Target, Mediator of RNA polymerase II transcription subunit 31 from Pneumocystis: MNNNDDILDDVFELRRFEQELEFIQCLASPWYLNFLAQSKYLSCPVFLNYLKYLEYWRRPEYAQFLTYPICLYHLTLLNDEQFRIDISREDLARRMNDEIYYQWLDGQLSTNEVDIKMNDSGVIGGV

Starting minibinder, 92 residues: MISKKELLEQLKEIGKELFEVVKEYVSSDDFAELIERLEELKERLDELVDLVEENDDDDDPEFDREAWKLVRVFLQRLFDYKQYFEKAARRQ

A model of the two together, with the target as the first chain:
Amino acid sequence: MNNNDDILDDVFELRRFEQELEFIQCLASPWYLNFLAQSKYLSCPVFLNYLKYLEYWRRPEYAQFLTYPICLYHLTLLNDEQFRIDISREDLARRMNDEIYYQWLDGQLSTNEVDIKMNDSGVIGGV
Amino acid sequence: MISKKELLEQLKEIGKELFEVVKEYVSSDDFAELIERLEELKERLDELVDLVEENDDDDDPEFDREAWKLVRVFLQRLFDYKQYFEKAARRQ
Repeated sequence: MNNNDDILDDVFELRRFEQELEFIQCLASPWYLNFLAQSKYLSCPVFLNYLKYLEYWRRPEYAQFLTYPICLYHLTLLNDEQFRIDISREDLARRMNDEIYYQWLDGQLSTNEVDIKMNDSGVIGGV
Repeated sequence: MISKKELLEQLKEIGKELFEVVKEYVSSDDFAELIERLEELKERLDELVDLVEENDDDDDPEFDREAWKLVRVFLQRLFDYKQYFEKAARRQ
């Protein structure tokens, strides 16, 4: 790390801000939620406490930076224990992903789509 | 019994293995093999997380912060690379 970047970061919060922004937007993907649920992470207390910490992104001053605002809706769903269990089912994740895709498709006919579907090149682009 | 220092080193080894998988992608057309390696790394990560949870200790908050940061990064990377390789394999 060079000195100029360190100065901006005493600014540790600035780098932290970007890291947390990337993380919360990953929650927009129902397939990522399914991945976490099929692993143990949606029943892991430390991980769930981190999700509670991310609630601050609902404030307008932070929400304005979200490319995929649906991640906040998914964050709300993750507060519900039954949803955390249910999203381990592939059929639920597929239905959620399909609904996002159809909203995106409908938005191609208008201009109001939240684009949270990773496009065909999006696996590496999503990182 | 694994020490916190050794546990962090094993977590960092996951990152090194992920890097090697990406490097092999450049020279490989066997995406099924790469996907399998990612799945093995995921299983190993999950085992390490069990140990991290067993070693969750208020006396060493830097360990907890660093370990969970690595876990979160690697979960995202494992997911993203697997998705990418699965899409690439379907194009063959």

The site was a largely helical surface where target aromatics, including Phe23, Trp31, Tyr32, Phe35, Tyr41, Phe47 and Tyr50, lay near the acidic Glu22. The binder's third helix rested on this surface through Trp68, Arg72, Leu75, Gln76 and Phe79. Its second helix added packing and polar contacts around target Phe35, Ser39, Lys40 and Tyr41. All structures and binding outcomes here were computed, not measured.

## Variant 1: position 79

The first variant carried tryptophan in place of binder Phe79, which packed against target Trp31, Tyr32 and Phe35. The change was predicted to weaken binding, and the starting design remained the baseline. No reliable pose emerged. Tryptophan preserves aromatic character, but its larger ring may have been hard to accommodate with the binder seated as it was.

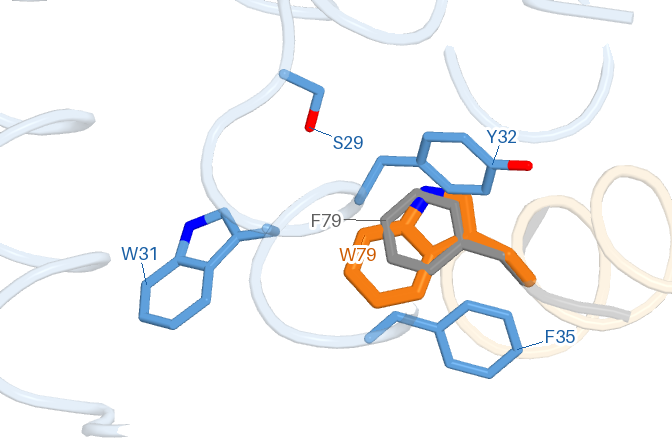
Tryptophan in place of Phe79, overlaid on the earlier pose near target Trp31, Tyr32 and Phe35, with the old side chain gray, the new one orange and target residues blue. Here and below, any dashes link polar atoms that lie close in one sampled model; the discussion ignores those that don't recur across predictions.

## Variant 2: positions 76 and 87

Threonine replaced binder Gln76, which lay against target Cys26, and arginine replaced Lys87, which grazed target Asn119. Together they were expected to enhance affinity, and both entered the baseline.

Thr76 kept the Cys26 contact, packed against target Glu22 and hydrogen-bonded to target Tyr32, whereas Arg87 found no lasting partner. A short side chain offering both a methyl and a hydroxyl plausibly suited this partly polar spot, although neither change was tested alone.

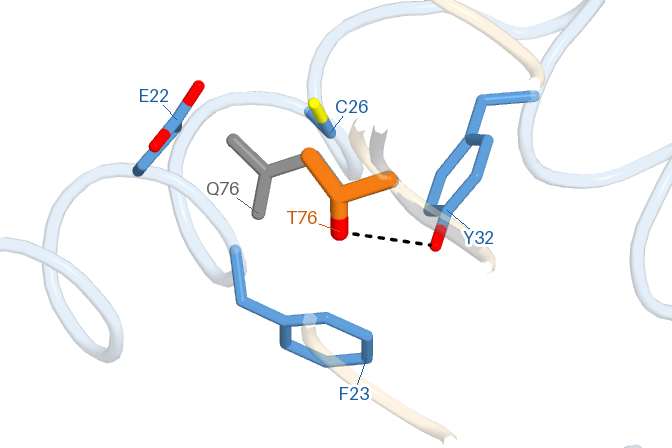
Threonine in place of Gln76 near target Glu22, Cys26 and Tyr32, with the old binder overlaid on the new pose.

## Variant 3: positions 69 and 77

This variant had isoleucine in place of binder Lys69, which only brushed target Phe12 and Gln19, and glutamate in place of Arg77, which formed a salt bridge with target Glu22. The pair was predicted to weaken binding sharply and was dropped. The complex could not be modelled with confidence. Turning an attractive charge pair into a repulsive one was a likely cause, though the isoleucine may have contributed.

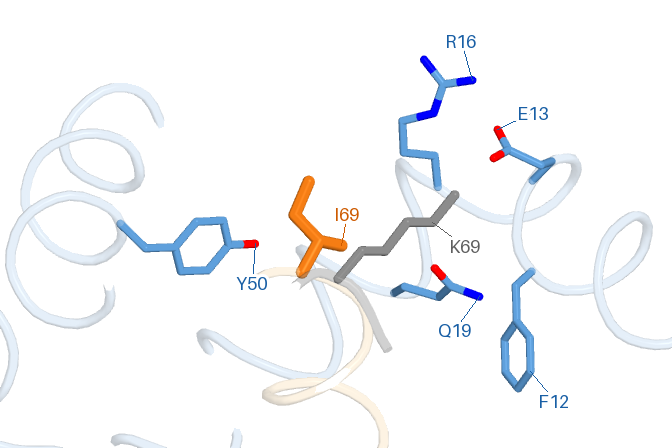
Isoleucine in place of Lys69, overlaid on the earlier pose near target Phe12, Arg16 and Gln19.

## Variant 4: positions 16 and 76

Phenylalanine replaced binder Lys16, a first-helix residue without steady target contact. Leucine replaced Thr76, which touched target Glu22 and Cys26 and hydrogen-bonded to Tyr32. Expected affinity fell steeply, so the baseline stood. There was no dependable pose to inspect, but leucine is bulkier and cannot form threonine's side-chain hydrogen bond, which may explain part of the loss.

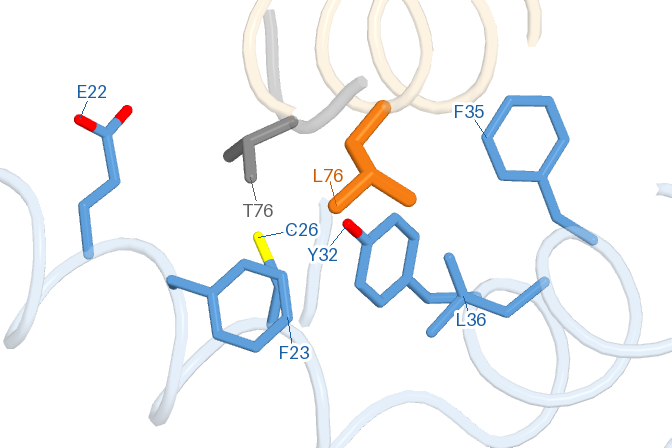
Leucine in place of Thr76, overlaid on the earlier pose near target Glu22, Cys26 and Tyr32.

## Variant 5: position 79

Tryptophan in place of binder Phe79 was tried again, now alongside Thr76 and Arg87. The phenylalanine still sat against target Trp31, Tyr32 and Phe35. This change was expected to hurt considerably and was not kept. Again the binder had no trustworthy placement, suggesting that the updated baseline had not made room for the larger ring.

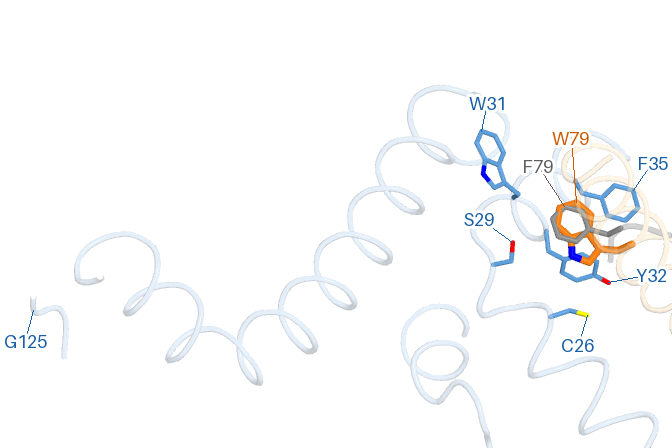
Tryptophan in place of Phe79 beside target Cys26, Trp31, Tyr32 and Phe35.

## Variant 6: position 72

The only change was methionine in place of binder Arg72, which packed on target Phe23 and Tyr50. A large drop in affinity was predicted, and arginine stayed. No credible pose was obtained. Methionine retains a long, flexible chain but lacks the flat, charged tip that can stack on aromatic rings, so it may have filled the space without supplying equivalent interactions.

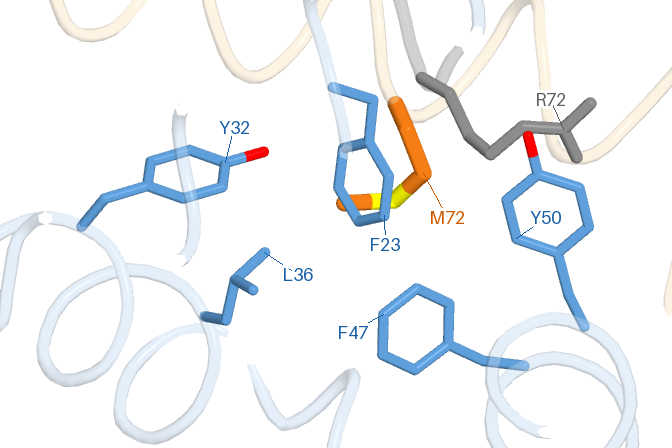
Methionine in place of Arg72 near target Phe23, Phe47 and Tyr50.

## Variant 7: position 69

Alanine replaced binder Lys69, whose contact with target Phe12 and Gln19 was marginal. This was predicted to strengthen binding, and the variant became the baseline.

Ala69 made no persistent contact, so new packing did not explain the gain. Alanine favors helix formation, and removing a long, positive side chain near target Arg16 may also have eased crowding or repulsion.

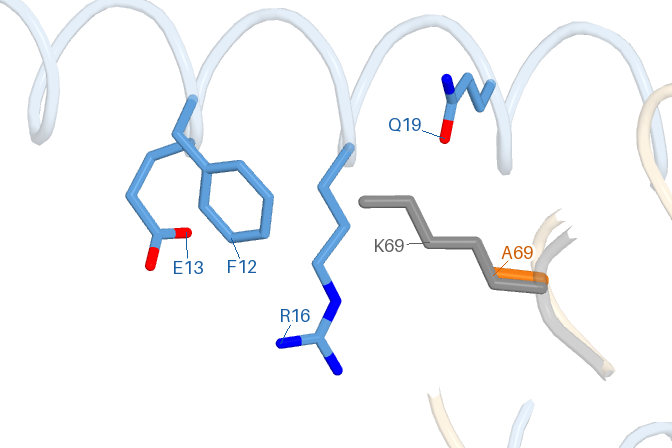
Alanine in place of Lys69 near target Phe12, Arg16 and Gln19.

## Variant 8: positions 45, 49 and 75

The binder received isoleucine in place of both Leu45 and Val49, and valine in place of Leu75. Leu45 skimmed target Tyr41, Val49 packed against it, and Leu75 contacted both Tyr41 and Phe35. The set was expected to reduce affinity greatly and was discarded.

The binding arrangement was left uncertain. Although all these side chains are hydrophobic, the replacements branch close to the backbone, and valine has less reach than leucine. The fit around Tyr41 may therefore have depended on shape as well as hydrophobicity.

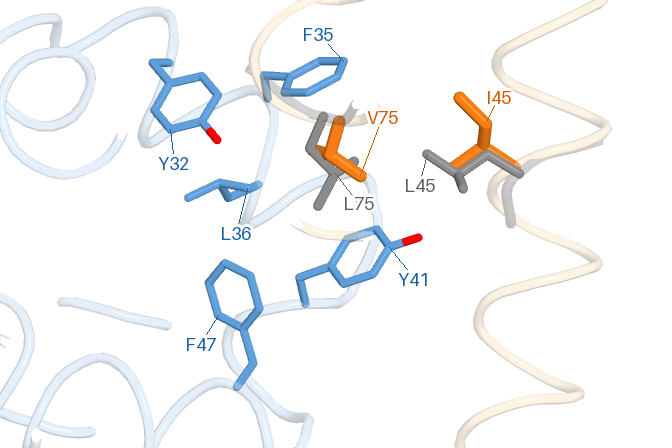
Valine in place of Leu75 and isoleucine in place of Leu45, overlaid on the earlier pose near target Phe35 and Tyr41.

## Variant 9: positions 42 and 80

Serine replaced both binder Lys42, which packed on target Phe35 and hydrogen-bonded to Ser39, and binder Asp80, which sat near the like charge of target Glu22. Predicted binding weakened markedly, leaving the baseline unchanged. No pose was well supported. Serine is probably too short to reproduce the contacts of Lys42, and that cost may have outweighed any relief of repulsion at position 80.

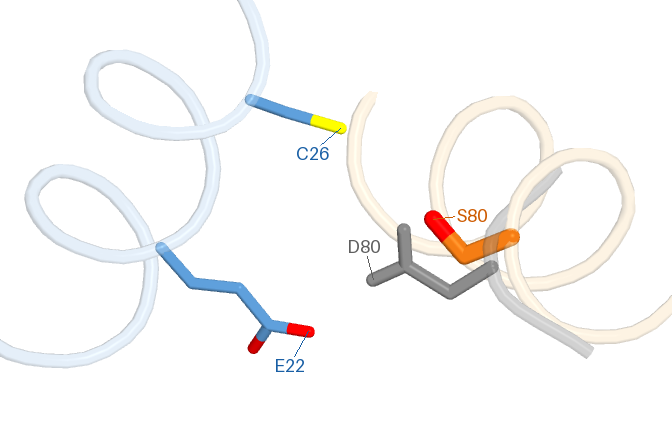
Serine in place of Asp80, overlaid on the earlier pose near target Glu22 and Cys26.

## Variant 10: position 65

This variant carried leucine in place of binder Arg65, which had no stable contact with the target. The change was expected to hurt substantially and was set aside. Leu65 also lacked a steady partner, while the binder shifted and its Lys16 came to rest on target Leu8. These contacts did not explain the size of the loss.

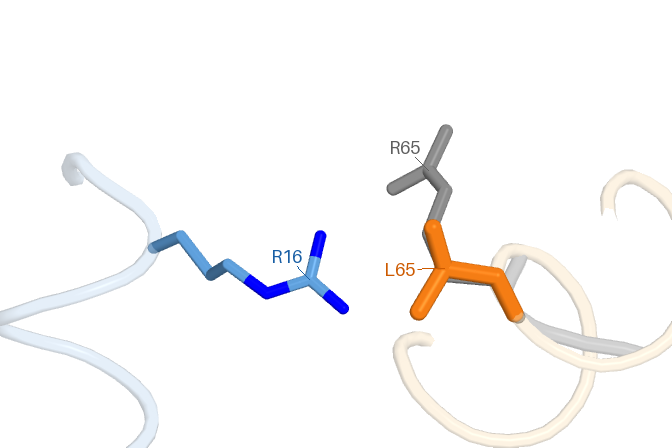
Leucine in place of Arg65 near target Arg16, with the old binder overlaid on the new pose.

## Variant 11: positions 71 and 75

Serine replaced binder Val71, at the fringe of target Tyr41, and valine replaced Leu75, which lay against target Phe35 and Tyr41. The prediction was for much weaker binding, and neither change was retained. No convincing pose was found. Valine at position 75 had now appeared in two unfavorable variants, consistent with a need for leucine's reach, though it was never tested alone.

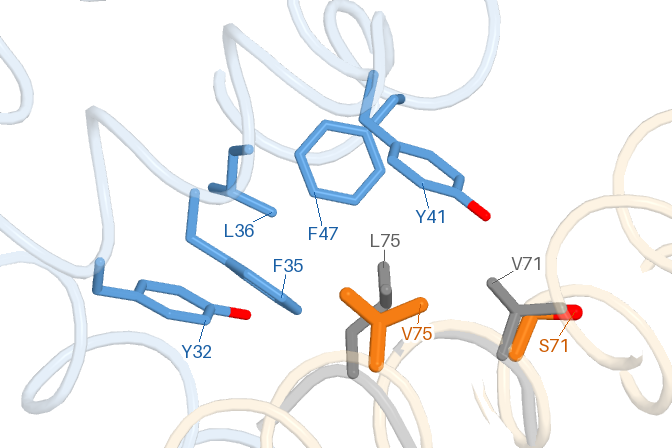
Valine in place of Leu75 and serine in place of Val71, overlaid on the earlier pose near target Phe35 and Tyr41.

## Variant 12: positions 65 and 79

The changes were phenylalanine in place of binder Arg65, still without a steady partner, and leucine in place of Phe79, which contacted target Trp31, Tyr32 and Phe35. Affinity was expected to fall considerably, so the baseline held. The pose was unresolved. Leucine may have covered the aromatic cluster less well than a flat ring, but replacing Arg65 alone had already been costly.

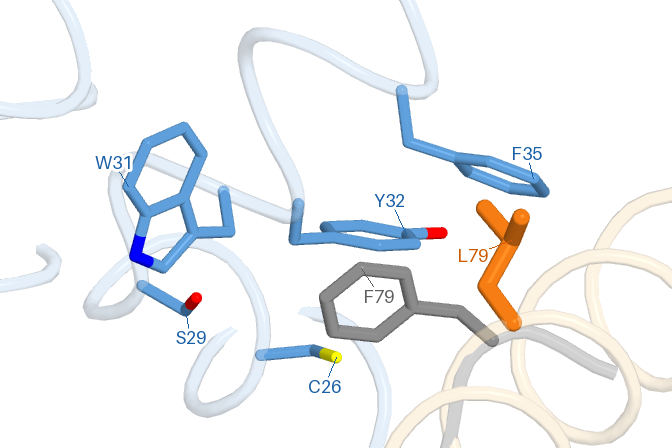
Leucine in place of Phe79, overlaid on the earlier pose near target Trp31, Tyr32 and Phe35.

## Variant 13: positions 72, 77 and 80

Tyrosine replaced binder Arg72, which rested on target Phe23 and Tyr50. Glutamine replaced Arg77, the salt-bridge partner of target Glu22, and serine replaced Asp80, whose negative charge lay near that same glutamate. This combination was predicted to weaken binding severely and went no further. It gave no reliable pose. Loss of the salt bridge and a rigid, bulky ring at position 72 were both plausible causes.

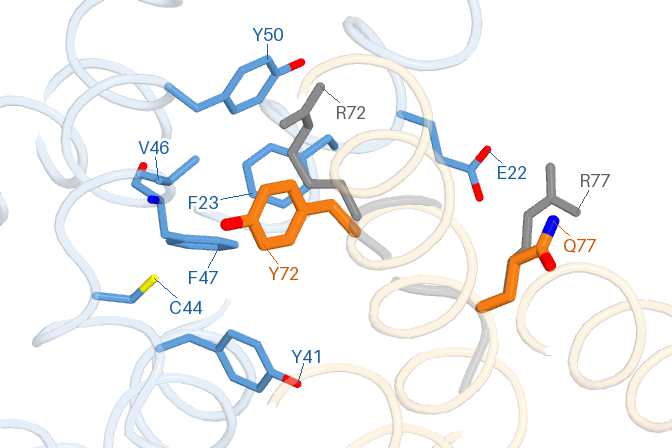
Tyrosine in place of Arg72 and glutamine in place of Arg77, overlaid on the earlier pose near target Glu22, Phe23 and Tyr50.

## Variant 14: positions 77 and 79

This variant had tyrosine in place of binder Arg77, which packed and paired with target Glu22, and valine in place of Phe79, which met target Trp31, Tyr32 and Phe35. The changes were expected to hurt heavily and were rejected. The binder could not be placed confidently. Removing either the positive charge or the aromatic ring could have accounted for the result.

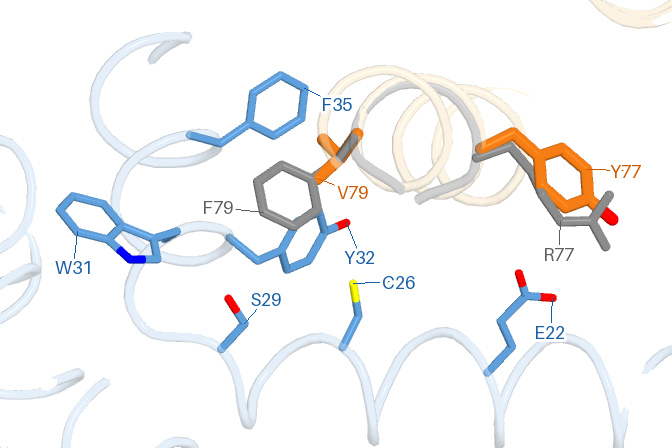
Tyrosine in place of Arg77 and valine in place of Phe79, overlaid on the earlier pose near target Glu22, Trp31, Tyr32 and Phe35.

## Variant 15: positions 55 and 79

Isoleucine replaced binder Asn55, a second-helix residue with no consistent target contact, and tryptophan replaced Phe79 against target Trp31, Tyr32 and Phe35. Binding was predicted to weaken greatly, and the baseline was kept.

Trp79 touched the same aromatics as phenylalanine, Ile55 stayed without a partner, and binder Val73 lost its packing on target Gln19. The larger ring may have disturbed the seating of the helix without gaining anything in return.

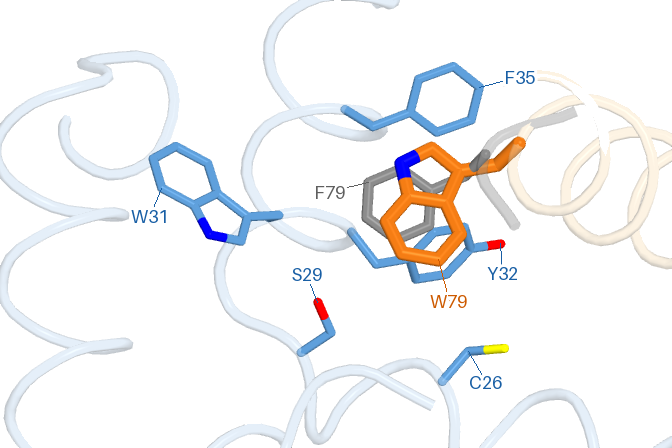
Tryptophan in place of Phe79 near target Trp31, Tyr32 and Phe35.

## Variant 16: positions 72 and 79

Alanine in place of binder Arg72, which contacted target Phe23 and Tyr50, was combined with tryptophan in place of Phe79, which contacted target Trp31, Tyr32 and Phe35. The pair was expected to enhance affinity, and both changes were carried forward.

The binder shifted. Ala72 retained contact with Phe23, while Trp79 reached target Cys26 as well as the aromatic cluster. Binder Glu53 and Asp56 gained packing on target Cys44 and Val46, respectively, and binder Glu62 formed a salt bridge with target Arg16. Tryptophan had been unfavorable in every variant that retained Arg72, so shrinking that residue probably let the helix settle in a way that accommodated the larger ring. Alanine was not tested alone.

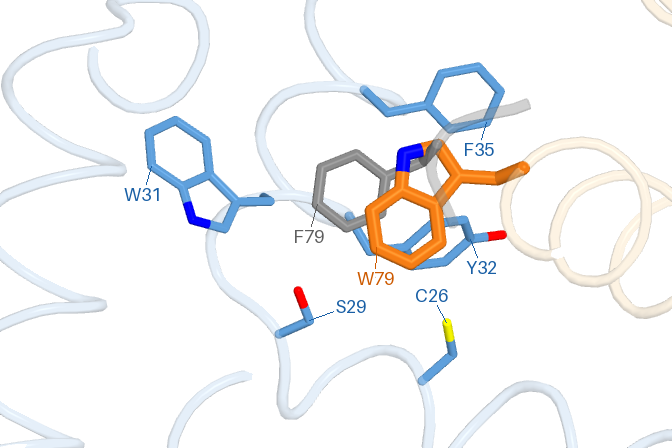
Tryptophan in place of Phe79 beside target Cys26, Trp31, Tyr32 and Phe35.

## Variant 17: positions 45, 65 and 80

Histidine replaced binder Leu45, which lightly touched target Tyr41, and leucine replaced Arg65, which now packed on target Tyr53. Lysine replaced Asp80, near the like-charged target Glu22. Together these were predicted to strengthen binding, and all three joined the baseline.

Lys80 formed a salt bridge with Glu22, Leu65 packed on target Arg16 and Tyr53, and His45 remained peripheral. Binder Phe19 gained contact with target Asp9, and binder Val73 with target Val11 and Phe12, while binder Asp46 lost its packing on Tyr41. Exchanging repulsion for attraction at Glu22 was a plausible benefit, and the earlier shift may have given Leu65 a surface it lacked in variant 10. The individual contributions could not be separated.

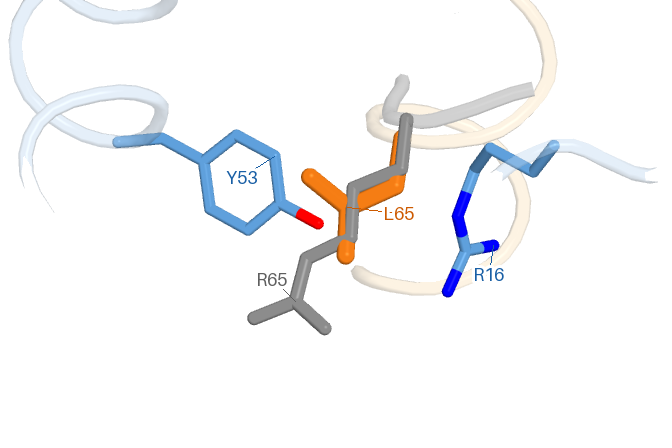
Leucine in place of Arg65 near target Arg16 and Tyr53.

## Variant 18: positions 74 and 84

Valine replaced binder Phe74, which packed on target Phe12, and asparagine replaced Tyr84, which packed on target Ile7. Expected affinity was essentially unchanged, and the changes were not adopted.

Val74 only grazed target Val11, and Asn84 had no steady partner. Binder Leu18 and Val73 lost contact with Phe12, and binder Thr76 lost its packing on target Glu22, while binder Lys80 gained packing on target Cys26. Tolerance of these losses suggested that the two rings were secondary to the main interface.

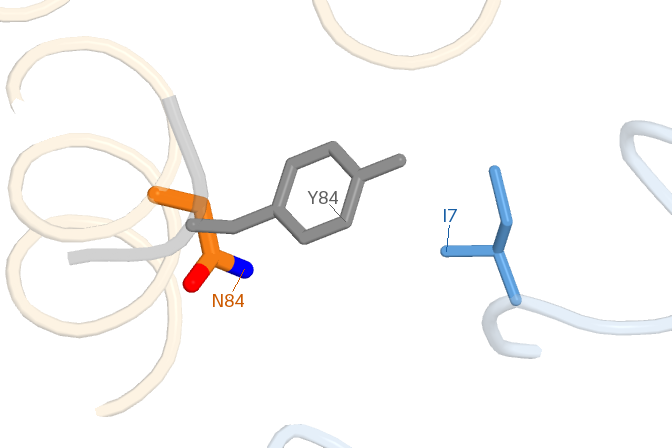
Asparagine in place of Tyr84 near target Ile7.

## The resulting design and the target's preferences

Variant 17 was the best overall, with a confidently modelled interface and much stronger predicted binding than the starting design.

Final sequence: MISKKELLEQLKEIGKELFEVVKEYVSSDDFAELIERLEELKERHDELVDLVEENDDDDDPEFDLEAWALVAVFLTRLWKYKQYFERAARRQ

It differed from the start by His45, Leu65, Ala69, Ala72, Thr76, Trp79, Lys80 and Arg87. In this complex, Ala69 packed on target Arg16 and Arg87 formed a salt bridge with target Asp120.

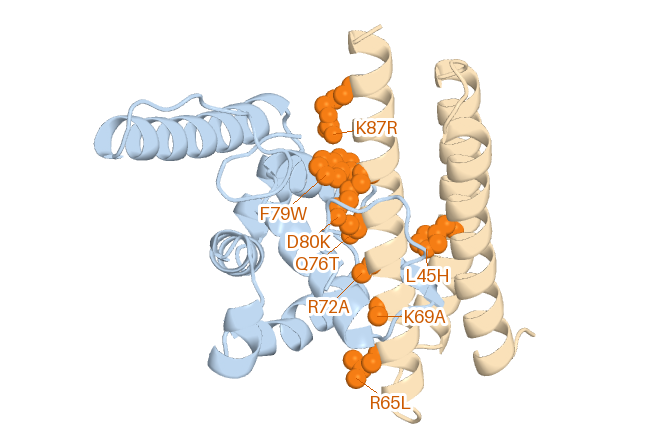
The final complex, with the target pale blue, the binder pale orange and side chains that differ from the start shown as orange spheres.

The predictions favored a third helix with closely fitted hydrophobic side chains. An aromatic residue at binder position 79 covered target Trp31, Tyr32 and Phe35, with tryptophan preferred only alongside alanine at 72. Binder Leu75 lay against target Phe35 and Tyr41, and binder Trp68, never varied, covered target Val46, Phe47 and Tyr50. Small residues suited binder positions 69 and 76, with threonine at 76 hydrogen-bonding to target Tyr32. Leucine at 65 was accepted only in the later combination, where it reached target Arg16 and Tyr53.

Around this core, the predictions favored complementary charge: binder Arg77 and Lys80 facing target Glu22, and binder Glu62 facing target Arg16. The long side chain of binder Lys42 spanned target Phe35 and Ser39. They disfavored methionine at 72 and tryptophan at 79 while Arg72 remained. Variants that removed Arg77, shortened Lys42 or Leu75, put leucine at 76 or took the ring from 79 were also disfavored, although each of those changes was tested only in combination.